Engineer: The target is a cyclic phosphodiesterase from Chlamydomonadales: MAFKEQYAIFAVPKGQLQGQLQAEIVHLGMKCHAPTFAPHTTVLAAIERPREEVLAVAAEMCKHVKKYRINFTEVACGSIYYQCVYLLVDKTEGVLAAGAAARKAFGITTGPYMPHLSLLYSDIPQEERAKIVEHEKERLYDNPATRLLETGFDVDSLAVWYVPEEDKSLAGWCQLAEFPLAD

The starting minibinder is: SESDASQELREAVIEFLMEKLENNNGGGVLSEEERKLLEKYFDLIDEASAESAKKKKKKKKKR

Predicted complex (target, then binder):
Amino acid sequence: MAFKEQYAIFAVPKGQLQGQLQAEIVHLGMKCHAPTFAPHTTVLAAIERPREEVLAVAAEMCKHVKKYRINFTEVACGSIYYQCVYLLVDKTEGVLAAGAAARKAFGITTGPYMPHLSLLYSDIPQEERAKIVEHEKERLYDNPATRLLETGFDVDSLAVWYVPEEDKSLAGWCQLAEFPLAD
Amino acid sequence: SESDASQELREAVIEFLMEKLENNNGGGVLSEEERKLLEKYFDLIDEASAESAKKKKKKKKKR
Repeated sequence: MAFKEQYAIFAVPKGQLQGQLQAEIVHLGMKCHAPTFAPHTTVLAAIERPREEVLAVAAEMCKHVKKYRINFTEVACGSIYYQCVYLLVDKTEGVLAAGAAARKAFGITTGPYMPHLSLLYSDIPQEERAKIVEHEKERLYDNPATRLLETGFDVDSLAVWYVPEEDKSLAGWCQLAEFPLAD
Repeated sequence: SESDASQELREAVIEFLMEKLENNNGGGVLSEEERKLLEKYFDLIDEASAESAKKKKKKKKKR
């Protein structure tokens, strides 16, 4: 089945934090009968351009984006499928600058940027989302069996991902490239 | 030692998932067999965590 060419720019946690977040995403996905995905903070989504153009633009953009840090502030929930339950990211100068650079590089205008790291993609009702948020606050911050050892990560590179949203299984999602950021 | 067992199970789950992500370029779908195995591990982690929490509550009440 052919899906449209749809890409995103992600900041991807590495090491121990990546593993801990991956385990939580899988745990919630199993409990909620939802698909699993790799942990990431979206810098820019819904890039509908040819693959080779996306790779070239991203490579050039990253030469001018400074390394920065992502810090998680709280667990929250939203009202759409791709913003169901997530960790909010502090809107520091580095975070906002990376988002703005990507939008400029691709000529994409969006509304307000809400940086976050999703834990669950689902269409569950709002009151169920709120219950999951309270449970995740306990798991990620208070429970010694599941708590995060770090609540943020350094972003030394950005990744280009193929993310066909038409594929609800997410089986086709994959990283195509990763480009280092500037000092 | 119950906390140690819970941590060992957690580390095993993380190691498995990181290996799977590496083999699938960050994406992938869990097989039915993998899902059943992970459900068992998550249940064991939750049981160990619940036992540790009960012991901490008993220590607090004694003080």

Analyst: All structures and binding outcomes here are computed predictions, not laboratory measurements.

Engineer: The first trial is D46→E, in helix 2 of a binder with no reliable placement yet. Does it raise, lower or preserve predicted binding?

Analyst: It raises predicted binding greatly and is carried forward. E46 forms a salt bridge with target R139, probably because the extra methylene brings its carboxylate within reach.

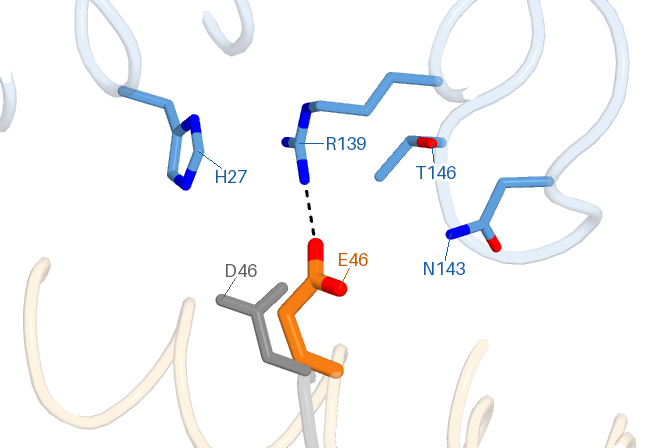
D46→E near target H27, R139, N143 and T146, with the old side chain gray, the new orange and target residues blue. Only one of the repeated predictions is pictured each time, with dashes for its possible hydrogen bonds; a bond that most other predictions lack is treated as absent in the text.

Engineer: Binder E39 rests on target M30, and E46 pairs with target R139. Is weaker binding predicted for E39→I/E46→D?

Analyst: Yes, much weaker binding is predicted, with no dependable pose. Shortening the acid again is the likely cause, though I39 may contribute.

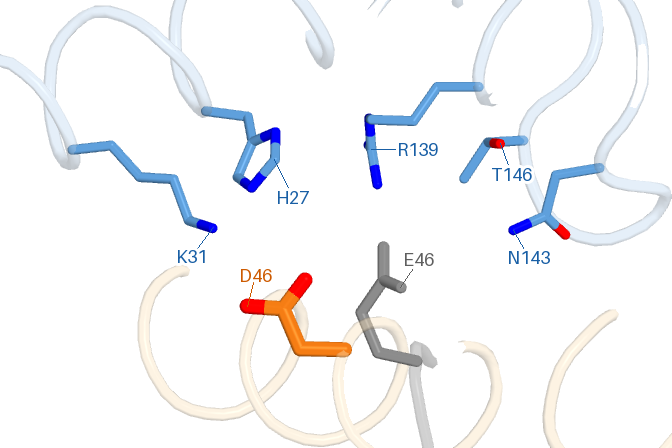
E46→D near target H27, K31 and R139.

Engineer: Binder loop residue G28 grazes target T36 and A171, while R35 in helix 2 grazes target M30. Is modelled binding lost with G28→P/R35→W?

Analyst: No, predicted binding improves, and both are kept. P28 meets target V26, and W35 covers target V26 and M30. Tryptophan may bury this hydrophobic patch while proline stiffens the loop, but their contributions cannot be separated.

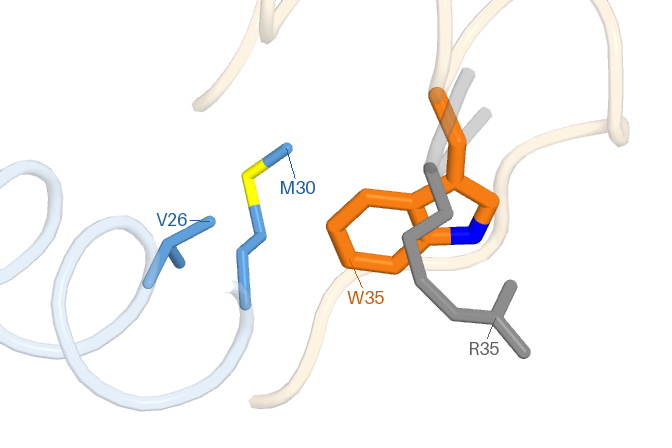
R35→W beside target V26 and M30.

Engineer: In binder helix 1, S6 brushes target A145. Is S6→A expected to make the binder stickier?

Analyst: No, it is predicted to be about equally sticky, so S6 stays. Alanine sits against target A145, but binder S49 loses its hydrogen bond to target N143, among other shifts that may cancel out.

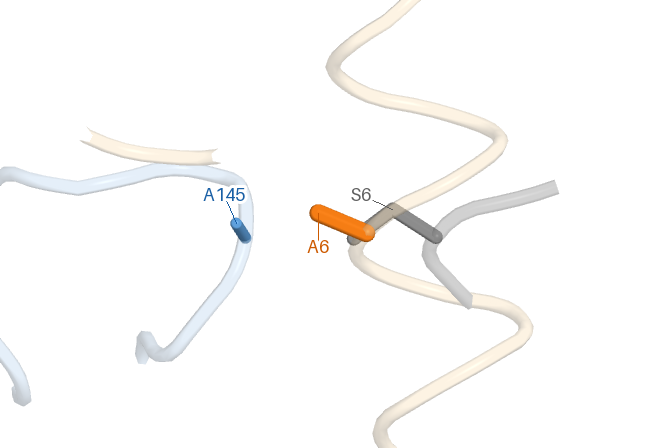
S6→A beside target A145.

Engineer: Binder R10 hydrogen-bonds to the backbone of target A145, T146 and R147, and loop residue N25 to that of target A38, L170 and W173. Binder I45 touches target A145, and E46 holds the salt bridge. What does R10→Q/N25→L/I45→F/E46→I do to computed binding?

Analyst: It lowers predicted binding sharply, leaving the placement uncertain. Removing both charges and the asparagine's amide probably costs too many polar anchors.

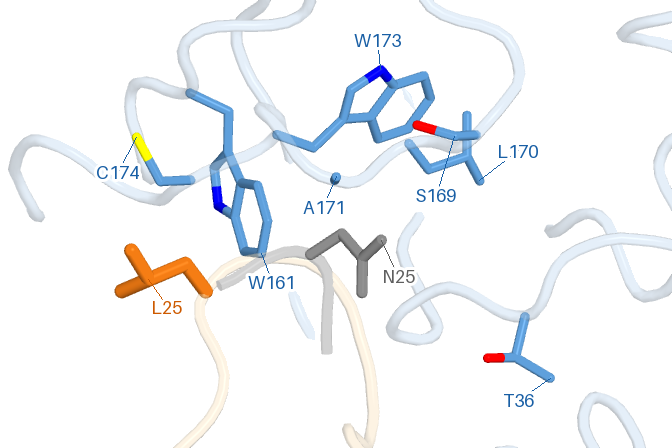
N25→L near target W161, L170 and W173.

Engineer: Binder G26 skims target Q22, F37 and A38, and I45 lies against target A145. Is G26→K/I45→F predicted to bind less well than the best design so far?

Analyst: Yes, far weaker binding is expected, and no clear pose emerges. The loop may need glycine's flexibility, or either larger side chain may crowd the interface.

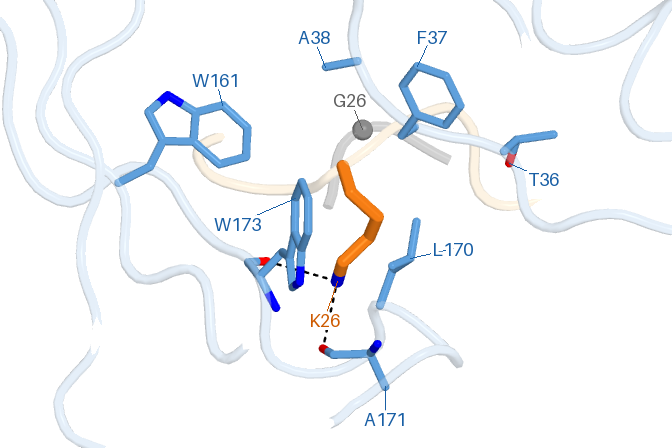
G26→K near target F37, A38 and W161.

Engineer: I14, in binder helix 1, lies on target G19 and Q20. Is modelled binding lost with I14→V?

Analyst: Yes, predicted binding declines steeply. Valine keeps both partners, so its own contacts don't explain the drop. Elsewhere the fit shifts, and binder N25 loses its backbone hydrogen bond with target A38.

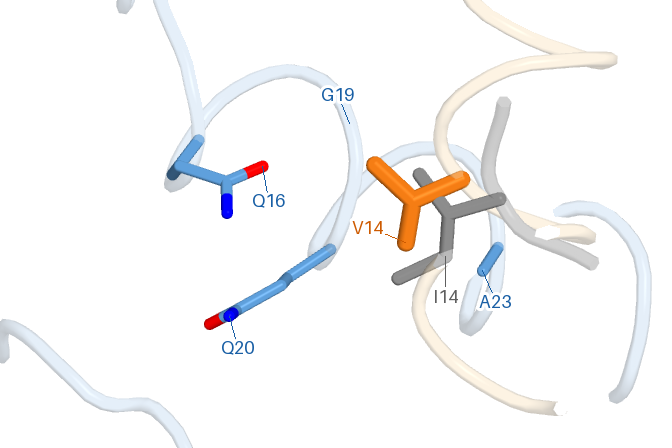
I14→V near target Q16, G19, Q20 and A23.

Engineer: Binder R10 and N25 bond to the target's backbone, E39 touches target M30, and F42 covers target H27 and M30. Is R10→S/N25→H/E39→Y/F42→L expected to make it stickier?

Analyst: No, it is predicted to be much less sticky, without a trustworthy pose. Serine probably cannot replace arginine's reach, nor leucine the aromatic face, though neither is tested alone.

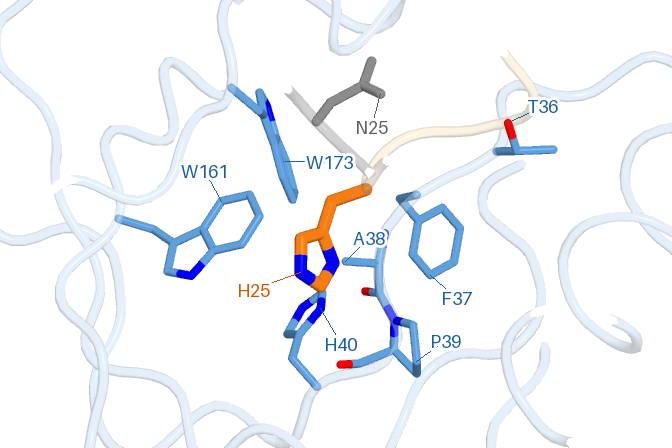
N25→H, laid onto the earlier design's pose, near target A38, W161 and W173.

Engineer: L38, in binder helix 2, leans on target M30. Does L38→F raise, lower or preserve predicted binding?

Analyst: It lowers computed binding severely, and the binder has no settled position. The rigid ring is probably too bulky for a space that suits leucine.

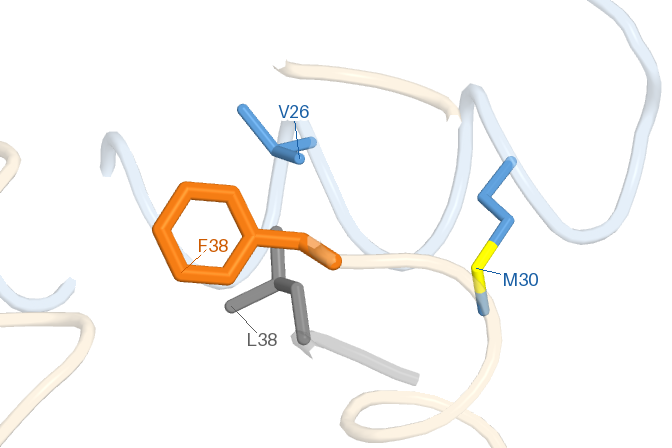
L38→F beside target V26 and M30.

Engineer: Binder I14 and L17 line the target helix from G19 to V26, while E39 and E46 meet target M30 and R139. Is weaker binding expected from I14→N/L17→F/E39→Q/E46→R?

Analyst: Yes, far weaker binding is predicted, with no reliable placement. Binder R46 would probably repel target R139, and polar N14 may spoil the helix packing.

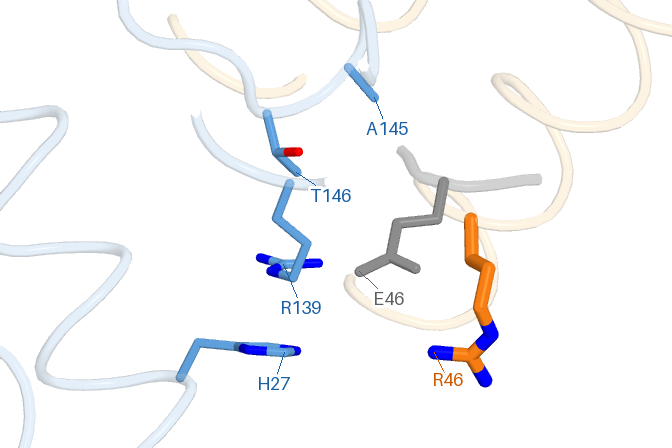
E46→R, laid onto the earlier design's pose, near target H27 and R139.

Engineer: Binder L17 touches target Q22, A23 and V26, and L21 shares Q22. Binder G27 grazes target T36, and E46 pairs with target R139. Is predicted binding lost with L17→V/L21→V/G27→Y/E46→M?

Analyst: Yes, modelled binding falls a long way. Y27 gains target F37, L170 and A171, and V21 keeps its partner, but V17 no longer reaches target V26 and M46 cannot form the salt bridge. The losses apparently outweigh the added loop packing.

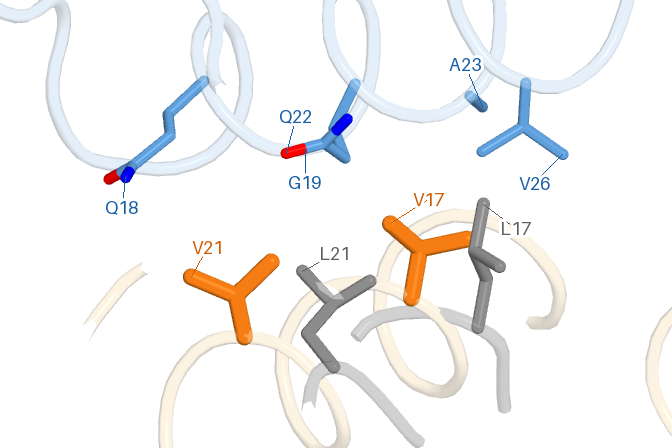
L17→V/L21→V near target Q22, A23 and V26.

Engineer: Binder Q7 lightly touches target P144, A145 and L149. Binder I14 and L17 sit along the target helix, and E39 on target M30. Is Q7→E/I14→N/L17→I/E39→Q expected to be stickier?

Analyst: No, it is predicted to be far less sticky, and its pose is unresolved. Burying a polar amide at binder position 14 is a plausible penalty, but the other substitutions could matter too.

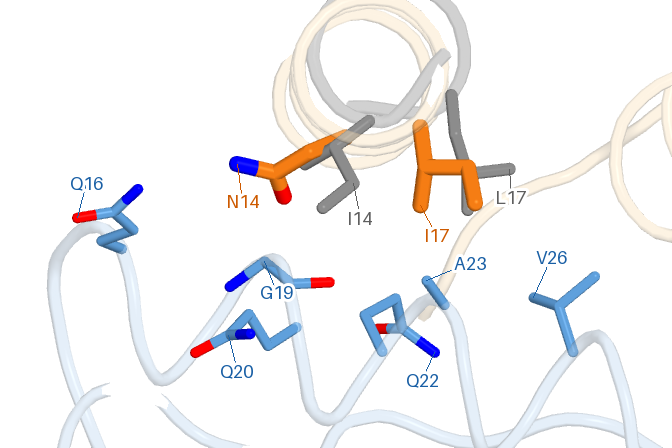
I14→N/L17→I near target G19, Q20, Q22 and A23.

Engineer: Binder I14 contacts target G19 and Q20, and M18 contacts target Q18, G19 and Q22. Binder G27 brushes target T36, while K57 has no steady partner. How does I14→V/M18→L/G27→Q/K57→A affect computed binding?

Analyst: It raises predicted binding, giving the new best design so far. V14 keeps its partners, L18 lies on target G15, Q18 and G19, and A57 remains unengaged. Q27 hydrogen-bonds to the backbone of target L170 and rests on target W173, while binder N25 now pairs backbones with target Q175. Since I14→V alone hurts, its companions presumably compensate, perhaps by anchoring the loop.

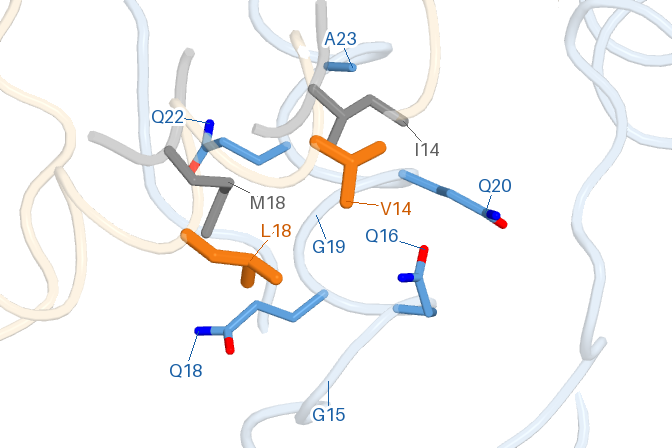
I14→V/M18→L near target G15, Q18, G19 and Q20.

Engineer: Binder loop residue V29 makes no lasting target contact. Would V29→I be expected to bind less well?

Analyst: No, comparable binding is expected, and V29 stays. Isoleucine finds no steady partner either, which probably explains the indifference.

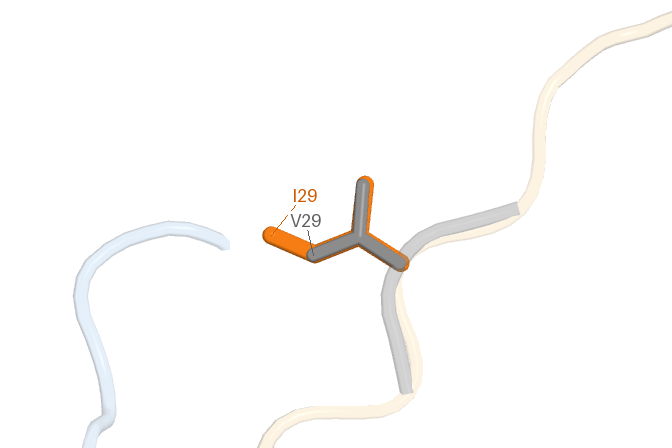
V29→I, with no target residue close enough to draw.

Engineer: Binder F42 spans target A23, V26, H27 and M30, and S49 hydrogen-bonds to target N143. Is modelled binding lost with F42→T/S49→K?

Analyst: Yes, predicted binding drops heavily, with no convincing pose. Threonine is probably too small to cover that patch, and lysine may be too long for serine's hydrogen bond.

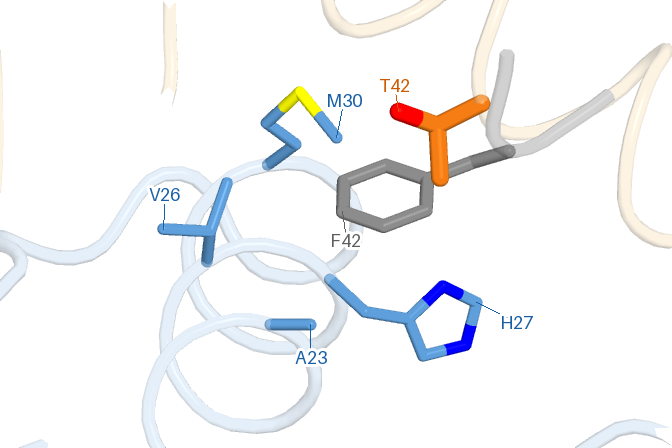
F42→T beside target A23, V26, H27 and M30.

Engineer: Binder R10 bonds to the backbone of target T146 and R147, and Q27 to that of target L170. Binder W35 covers target V26 and M30, and S49 bonds to target N143. Is R10→H/Q27→G/W35→Y/S49→N expected to make it stickier?

Analyst: No, it is predicted to be less sticky. N49 keeps its hydrogen bond, but H10 merely rests on target T146, G27 only skims the surface, and Y35 retains just target M30. Lost backbone bonds and reduced packing may share the blame.

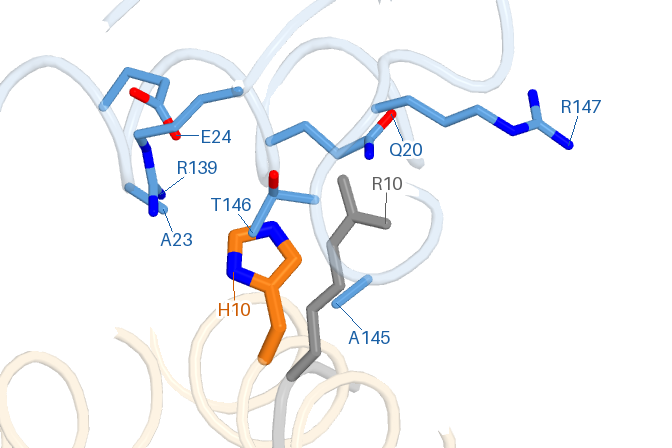
R10→H near target Q20, A145, T146 and R147.

Engineer: Binder R10 and N25 hold the target's backbone, L17 touches target Q22 and A23, and G26 grazes target A38 and W161. Does R10→Q/L17→Q/N25→Q/G26→I raise, lower or preserve computed binding?

Analyst: It lowers predicted binding greatly, leaving no dependable placement. Glutamine may replace neither arginine's hydrogen bonds nor leucine's nonpolar surface, and isoleucine may strain the loop.

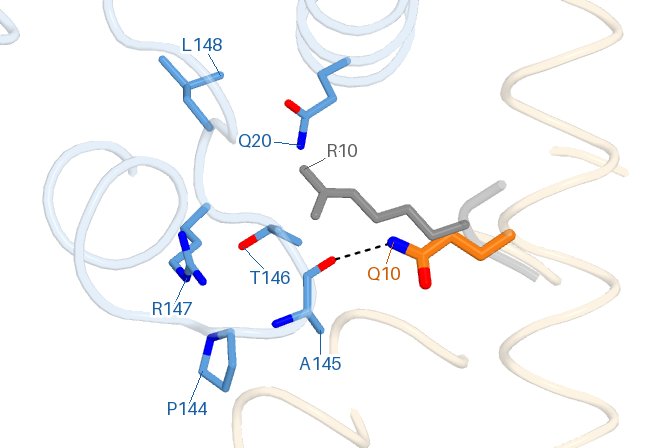
R10→Q near target Q20, A145, T146 and R147.

Engineer: Which design is best overall?

Analyst: The one carrying I14→V/M18→L/G27→Q/G28→P/R35→W/D46→E/K57→A. It has a confidently modelled interface and is predicted to bind far better than the start: SESDASQELREAVVEFLLEKLENNNGQPVLSEEEWKLLEKYFDLIEEASAESAKKKAKKKKKR

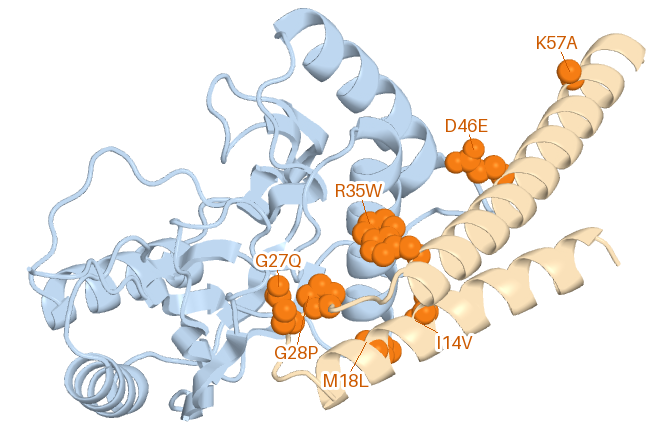
The final complex, with the target pale blue, the binder pale orange and side chains that differ from the start as orange spheres.

Engineer: What does this target want from a binder?

Analyst: The predictions most clearly favor glutamate at binder position 46, which pairs with target R139 and hydrogen-bonds to target H27. They also favor nonpolar cover along target G15 to M30: aliphatic V14, L17, L18 and L21 from binder helix 1, P28 and L30 from the loop, and aromatic W35 and F42 from helix 2, with E39 alongside. Around that patch, binder R10, N25 and Q27 hydrogen-bond to the target's backbone, and S49 to target N143. Most of these preferences rest on contacts and grouped substitutions, so they are less certain.

The predictions argue against shortening, neutralizing or reversing the acid at binder position 46, putting phenylalanine at 38, or trimming I14 on its own. More tentatively, they favor leaving binder R10, G26 and F42 intact, since every combination that replaces one fares worse.